Scientist: The target is the putative HTH-type transcriptional regulator YybR from Rhodobacterales, possibly a single domain of it: MVKDTNLEGELKEDKDNPCPVRQVLSRATGKWHILIMLVLMDGPQRFNALRRSIGDVTQRVLTENLRSLERDGYLTRDVNPGPPVAVSYALTPLGEELARELRSLAGWAKRNLPSVEAAREAFDGRG

The starting minibinder is: SAEYVRELREANDVYVRAMDALTARLDGTSSPKERERILAEMGRAGFDNLVSIAKAIEAEEERRQ

In silico complex, binder last:
């Protein structure tokens, strides 16, 4: 589910705005975050392998998104000092749990698309 | 597989393009009603992204059988 942005006046805000929950969901559903996490579910990847796998992503964009995911605890950056030095990225157990939840949510969305579309049509057809 | 990642990337490209366009429109609007409509479209784009992801996952599971 896409996080609504710039919605201070539109959201049903309450006085204790659940910033931690909203922040987690907003970061977890960022534009590149789901793609990266789902690719990493197949195992650890080096930066260039990940970039090649995803295709046509700039080094800057990929680096920023990997850093964001690392900061939130969804992946680790592992340095292998062997010759040559190798850096790889892997999901943490927390990241794996989140990726599984996102897969489950995706399945729910696909299963319920016809019902959602029917409800939209009924709503839009009302005077 | 490489086809799976390609399908995920295609879904992500559609999502990113939609969100970038909607964000630009949101930044350029002063109408509360237009803003509400744009936010609704953002929610729809997110739902469609999840559906596309599920399709890619299912296609990959079928290829593995």
């Amino acid at each position: 589910m896409v996080k609504d942005t710039n919605l201070e006046g539109e959201l049903k805000e309450d006085k204790d705005n659940p910033c931690p929950v909203r922040q987690v969901l907003s970061r977890a559903t960022g534009k590149w975050h789901i793609l990266i996490m789902l690719v990493l579910m197949d195992g650890p990847q080096r930066f260039n392998a990940l970039r090649r796998s995803i295709g046509d992503v700039t080094q800057r964009v990929l680096t920023e998104n990997l850093r964001s995911l690392e900061r939130d605890g969804y992946l680790t950056r592992d340095v292998n000092p062997g010759p040559p030095v190798a850096v790889s990225y892997a999901l943490t157990p927390l990241g794996e749990e989140l990726a599984r939840e996102l897969r489950s949510l995706a399945g729910w969305a696909k299963r319920n698309l016809p019902s959602v579309e029917a409800a939209r049509e009924a709503f839009d057809g009302r005077g | 597989s490489a086809e799976y990642v390609r399908e995920l990337r295609e879904a992500n490209d559609v999502y990113v393009r939609a969100m970038d366009a909607l964000t630009a429109r949101l930044d350029g609007t002063s109408s509360p009603k237009e803003r509400e409509r744009i936010l609704a479209e953002m929610g729809r784009a997110g739902f469609d992204n999840l559906v596309s992801i599920a399709k890619a996952i299912e296609a990959e599971e079928e290829r593995r059988q």

Colleague: All structures and binding effects here are model predictions, so experiments might show something different.

Scientist: What does Gly46Phe do in the binder's second helix?

Colleague: Predicted affinity increases. Glycine makes no steady contact, whereas phenylalanine packs against the target's Thr29 and Ile34, probably covering exposed nonpolar surface. Binder Ile53 also reaches target Leu38, although the first helix loses some contacts. This variant becomes the parent sequence.

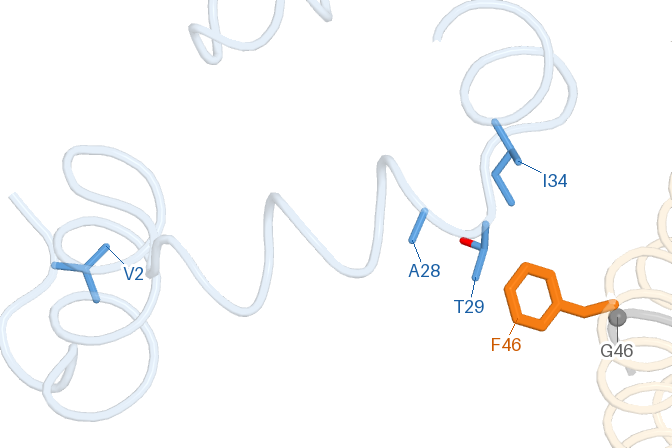
Gly46Phe near target Thr29 and Ile34, with the old side chain gray, the new one orange and target residues blue. The close-ups each come from a single predicted structure, whose polar contacts are dashed; the text goes by what most predictions agree on, which may be fewer bonds.

Scientist: And Asp48Asn, on the same helix?

Colleague: Predicted binding is essentially unchanged. The aspartate only grazes target Arg120 and asparagine has no lasting contact, so this charge seems to contribute little. The parent stays.

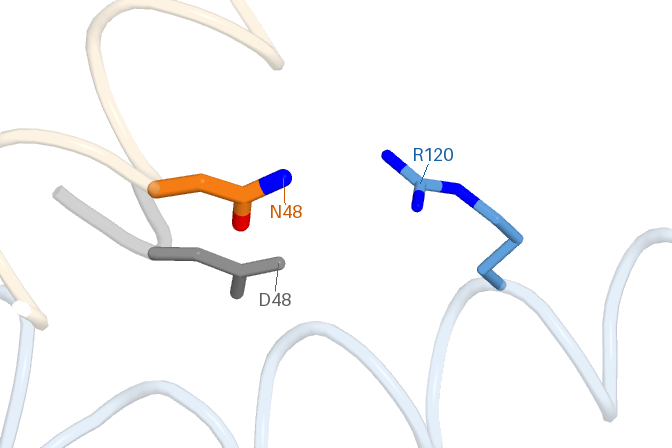
Asp48Asn beside target Arg120.

Scientist: What about Asp20Asn/Ala54Leu, one edit in each helix?

Colleague: That brings a large predicted loss, with no reliable bound arrangement. In the parent, Asp20 forms a salt bridge with target Lys31, and Ala54 sits against target Ala106 and Lys110. Removing the charge could hurt, as could crowding a snug site with leucine, but the pair doesn't separate them.

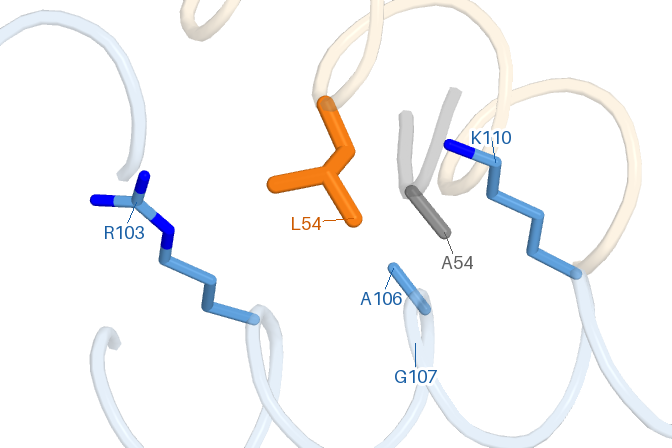
Ala54Leu among target Arg103, Ala106, Gly107 and Lys110.

Scientist: How does Arg9Glu/Phe47Arg fare?

Colleague: Predicted binding is far weaker, and the binder can't be placed with confidence. Arg9, in the first helix, normally hydrogen-bonds to the backbone of target Ser53, while Phe47 rests on target Trp108, Ala109, Leu113 and Val116. Glutamate can't donate that bond, and arginine puts charge on a hydrophobic patch. Either may contribute.

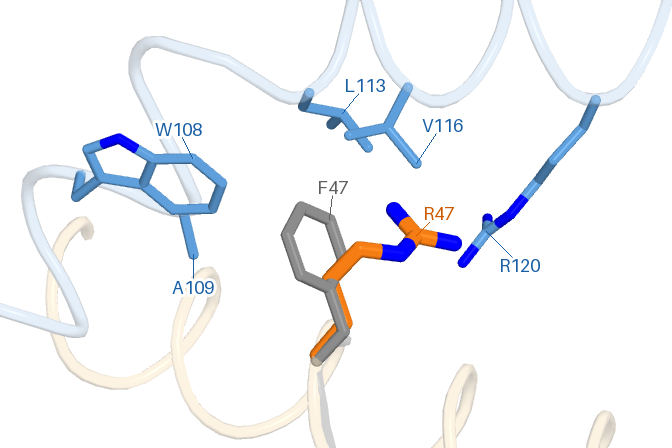
Phe47Arg laid onto the parent's pose, near target Trp108, Ala109, Leu113, Val116 and Arg120.

Scientist: What happens with Val51Leu, in the second helix?

Colleague: Predicted affinity decreases sharply. Valine touches target Ala109, Lys110 and Leu113. Leucine keeps the latter two, but both it and binder Leu50 lose Ala109. The longer side chain may hold the helices apart, which new contacts from binder Arg9 apparently can't offset.

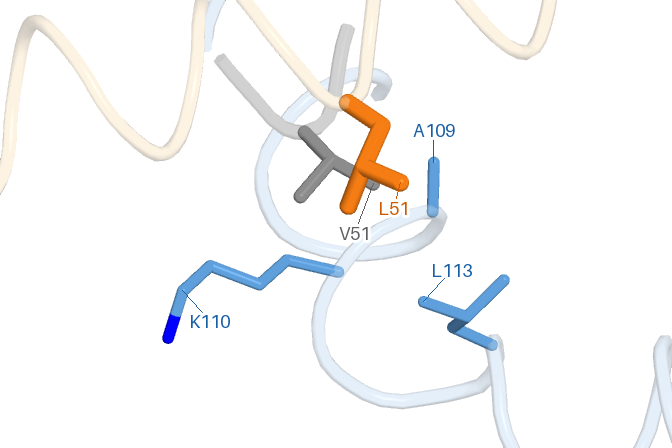
Val51Leu against target Ala109, Lys110 and Leu113.

Scientist: And the pair Val16Gln/Ile57Glu?

Colleague: It is expected to reduce affinity. Gln16, in the first helix, packs on target Lys31 and Trp32 as valine does. Glu57, in the second, gains a salt bridge with target Arg103, but binder Glu61 loses its own. That looks like an exchange of partners, though neither edit is isolated here.

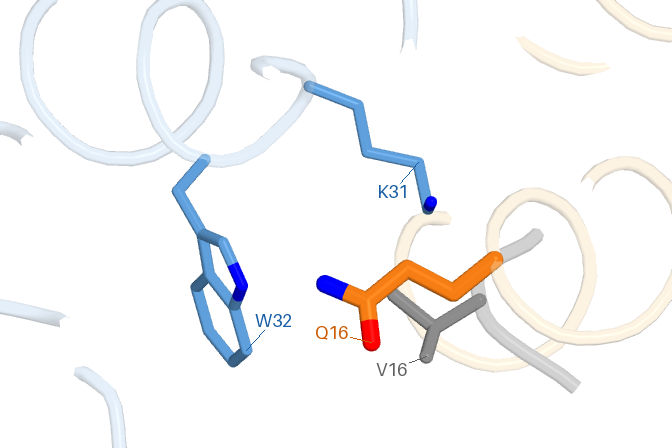
Val16Gln beside target Lys31 and Trp32.

Scientist: What comes of Phe46Lys/Leu50Ile?

Colleague: A large predicted loss. Lys46 only brushes target Thr29 and gives up Ile34. Ile50 keeps target Leu105 and Ala106 but loses Ala109, and binder Ile53 leaves target Leu38. Both edits thin the hydrophobic packing, so either could be responsible.

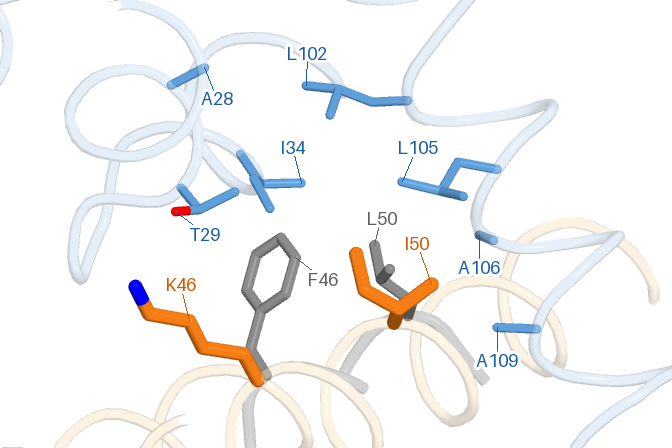
Phe46Lys/Leu50Ile near target Thr29, Ile34, Leu105, Ala106 and Ala109.

Scientist: How about Tyr15Phe/Phe46Gly?

Colleague: Predicted binding is much weaker. Tyr15, in the first helix, hydrogen-bonds to the backbone of target Thr29 and packs on Lys31, while phenylalanine, lacking the hydroxyl, holds neither contact. Gly46 also undoes the earlier favorable edit, so the hydroxyl's share is uncertain.

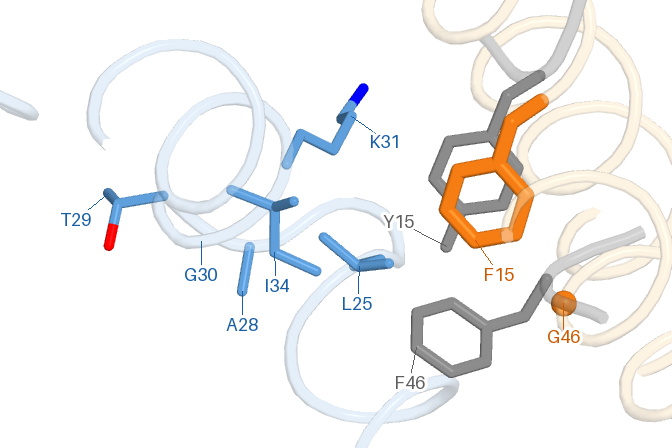
Tyr15Phe/Phe46Gly near target Thr29, Lys31 and Ile34.

Scientist: What does Asn12Gln/Asp48Gln do?

Colleague: Predicted affinity holds about level. Gln12, in the first helix, trades asparagine's hydrogen bond to the target Lys31 backbone for packing on Lys31, Ile34 and Leu35. Gln48 has no steady partner. The binder shifts and loses its Asp20 salt bridge, so gains and losses may cancel. The parent is unchanged.

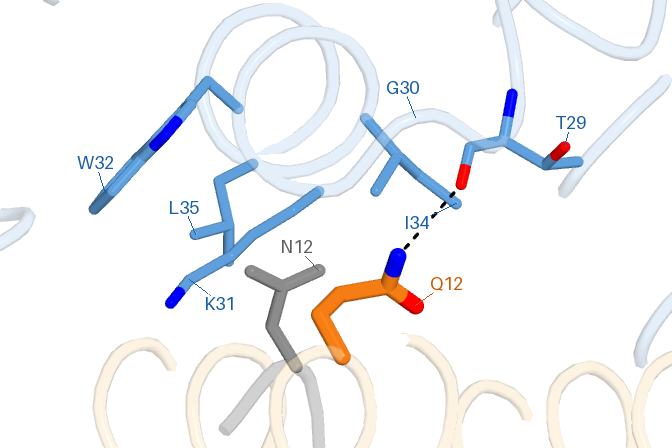
Asn12Gln near target Lys31, Ile34 and Leu35.

Scientist: And Arg9Met by itself?

Colleague: There is no real change in predicted binding. Methionine drops the hydrogen bond to target Ser53 and the packing on Ile54 and Gly55, just skimming Leu35 and Ile54. Arginine's contacts therefore seem dispensable, which casts more suspicion on Phe47Arg in the earlier pair, although glutamate could behave differently from methionine.

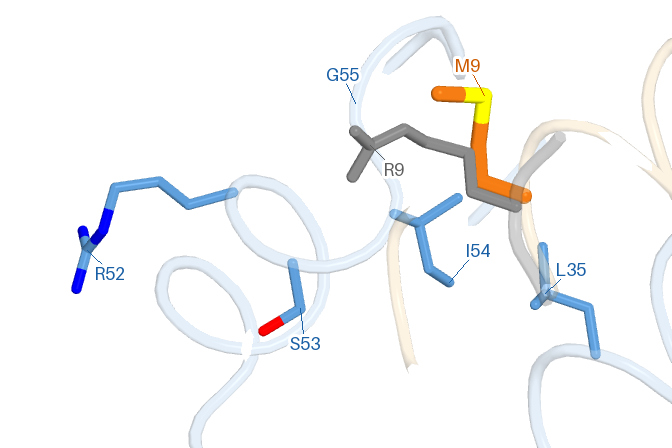
Arg9Met near target Leu35, Ser53, Ile54 and Gly55.

Scientist: What about Arg44Lys, in the second helix?

Colleague: Predicted affinity stays about the same. Arginine packs on target Arg120 despite their like charges, and lysine hardly reaches it. Easing repulsion while losing packing may be an even trade. Neither this edit nor Arg9Met is kept.

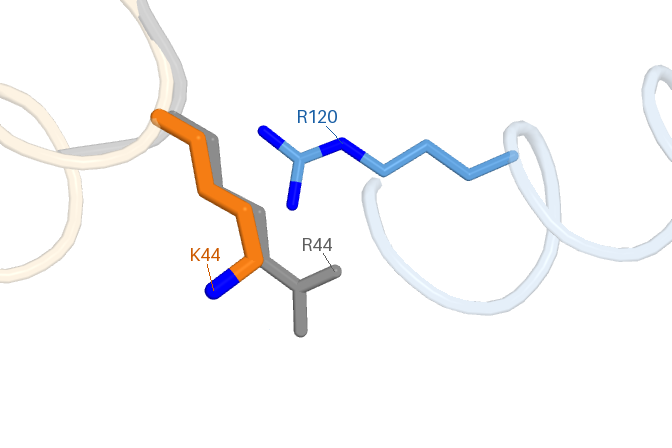
Arg44Lys beside target Arg120.

Scientist: How does Arg9Gln/Phe46Ile turn out?

Colleague: It is expected to reduce affinity greatly. Gln9 retains only packing on target Ile54, and Ile46 touches target Thr29 without reaching Ile34. Since position 9 tolerates methionine, losing the aromatic ring is the likelier cause, though that remains an inference.

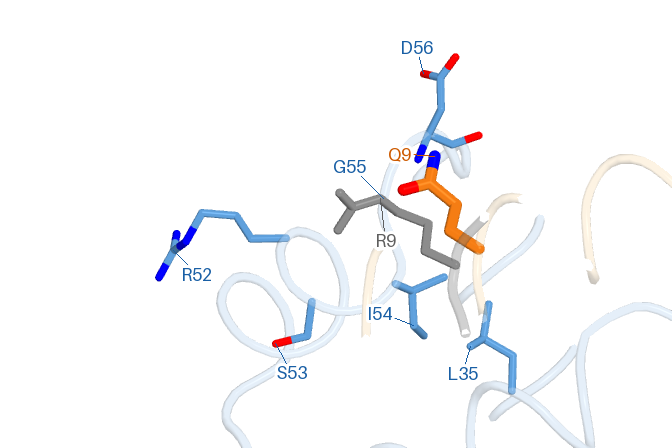
Arg9Gln near target Ser53, Ile54 and Gly55.

Scientist: And Val16Gln/Lys55Asp?

Colleague: Predicted binding is stronger. In the second helix, Lys55 lies against the likewise positive target Lys110, and aspartate turns that contact into a salt bridge. Gln16 gives up valine's packing on target Trp32 but hydrogen-bonds to the Lys31 backbone, and the binder shifts. Either edit could help, and both enter the parent sequence.

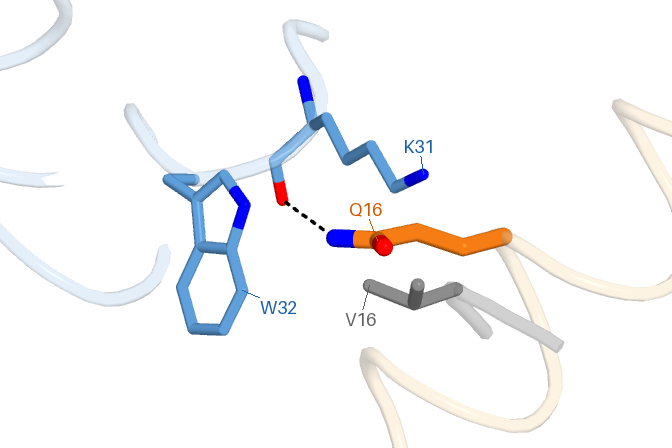
Val16Gln with target Lys31 and Trp32.

Scientist: What does Ile57Glu do alone on this parent?

Colleague: Predicted affinity decreases. Glutamate packs on target Arg103, as isoleucine does, and adds a salt bridge, but binder Glu61 again loses its bridge there. The glutamates may compete for the arginine, and contacts gained by the first helix don't compensate. This edit could also explain the loss with Val16Gln/Ile57Glu.

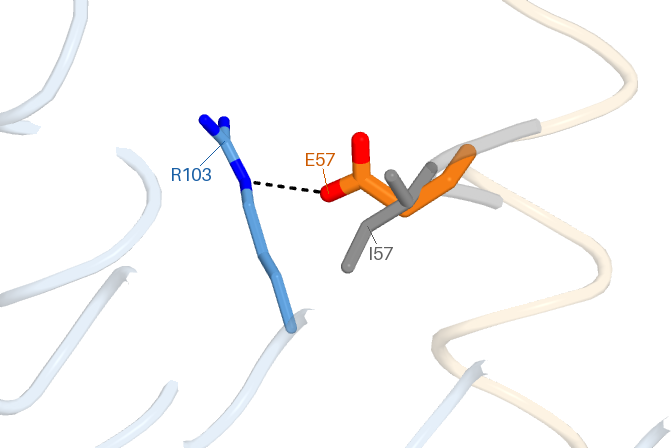
Ile57Glu beside target Arg103.

Scientist: How about Ser52Ala, in the second helix?

Colleague: It is neutral for predicted binding. Neither residue contacts the target steadily. The binder moves and its Val51 loses target Leu113, with no evident cost. The parent stays.

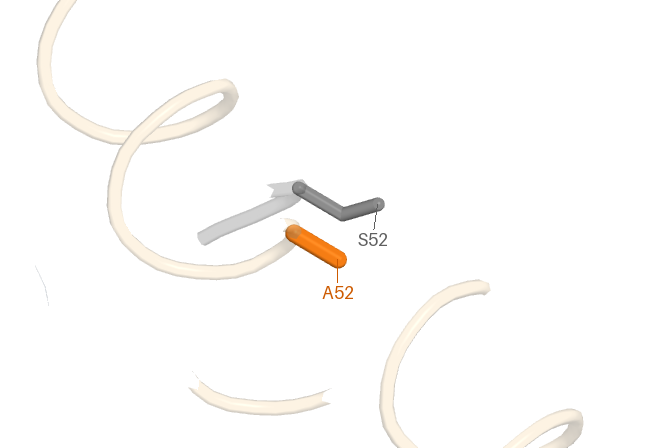
Ser52Ala, with no target residue close enough to be drawn.

Scientist: And Leu50Trp?

Colleague: The predicted loss is large. Tryptophan keeps target Leu105 and Ala106 and adds Ile34 and Leu102, but loses Ala109. The binder shifts, its Gln16 hydrogen bond breaks, and its Ile53 leaves target Leu38. The ring is probably too bulky, making new contacts at the expense of the surrounding fit.

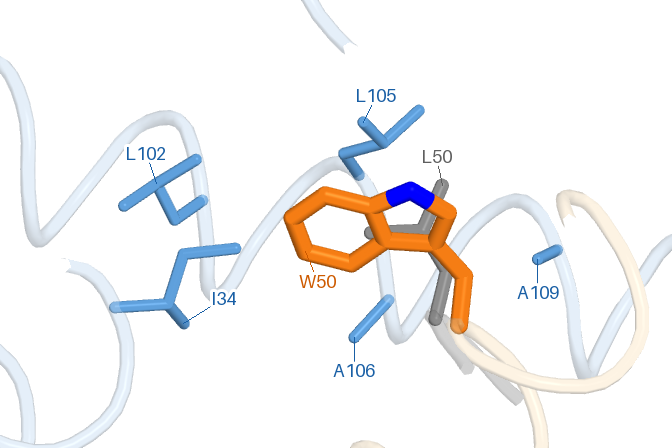
Leu50Trp among target Ile34, Leu102, Leu105, Ala106 and Ala109.

Scientist: What happens with Arg44Gln?

Colleague: Predicted binding is weaker. Glutamine replaces the like-charge encounter with target Arg120 with a hydrogen bond, and the binder shifts and gains packing along its first helix. All that looks favorable, so the contacts don't explain the result.

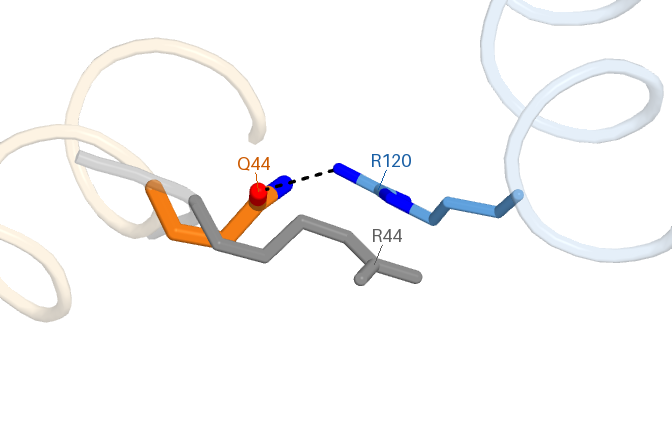
Arg44Gln beside target Arg120.

Scientist: And Tyr15Asp?

Colleague: Predicted affinity decreases steeply, and no dependable binding position emerges. Tyrosine only lightly touches target Thr29 in this parent, so direct contacts don't account for the loss. Perhaps the ring supports the binder's own fold, or aspartate, a poor helix former, unsettles it.

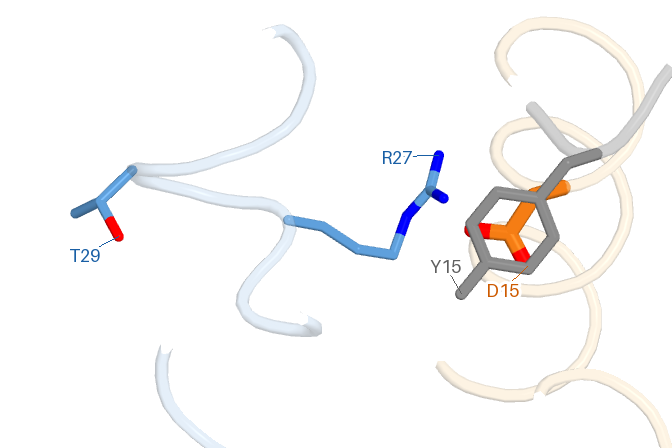
Tyr15Asp near target Arg27 and Thr29.

Scientist: Which design comes out best overall?

Colleague: The one carrying Val16Gln/Gly46Phe/Lys55Asp, with a confidently modelled interface and far stronger predicted binding than the start: SAEYVRELREANDVYQRAMDALTARLDGTSSPKERERILAEMGRAFFDNLVSIADAIEAEEERRQ

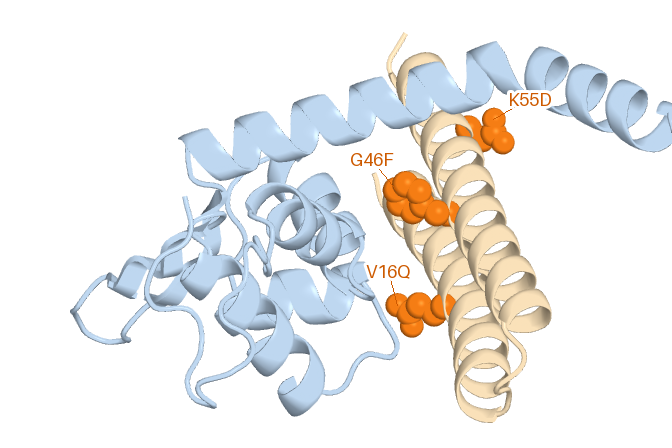
The final complex, with the target pale blue, the binder pale orange and side chains that differ from the start as orange spheres.

Scientist: So what does this target want from a binder?

Colleague: The predictions favor a closely fitted hydrophobic face on the binder's second helix. That means phenylalanine at 46 by target Thr29, with Phe47, Leu50, Val51, Ile53 and Ala54 against the target helix running from Leu105 to Val116. Around it, they favor acidic Asp55 and Glu58 facing target Lys110, and Glu61 facing target Arg103, with Ile57 left nonpolar.

On the first helix, the preferred design has Val5 and Leu8 on the target's Leu35, Leu38 and Val39 patch. Asn12 and Gln16 hydrogen-bond to the target Lys31 backbone, Asp20 pairs with its charge, and position 15 keeps tyrosine. Positions 9, 48 and 52 tolerate some change.

The predictions argue against extra bulk at 50 or 51, glutamate at 57, aspartate at 15 and glutamine at 44. Paired edits also caution against enlarging Ala54 or replacing the rings at 46 and 47.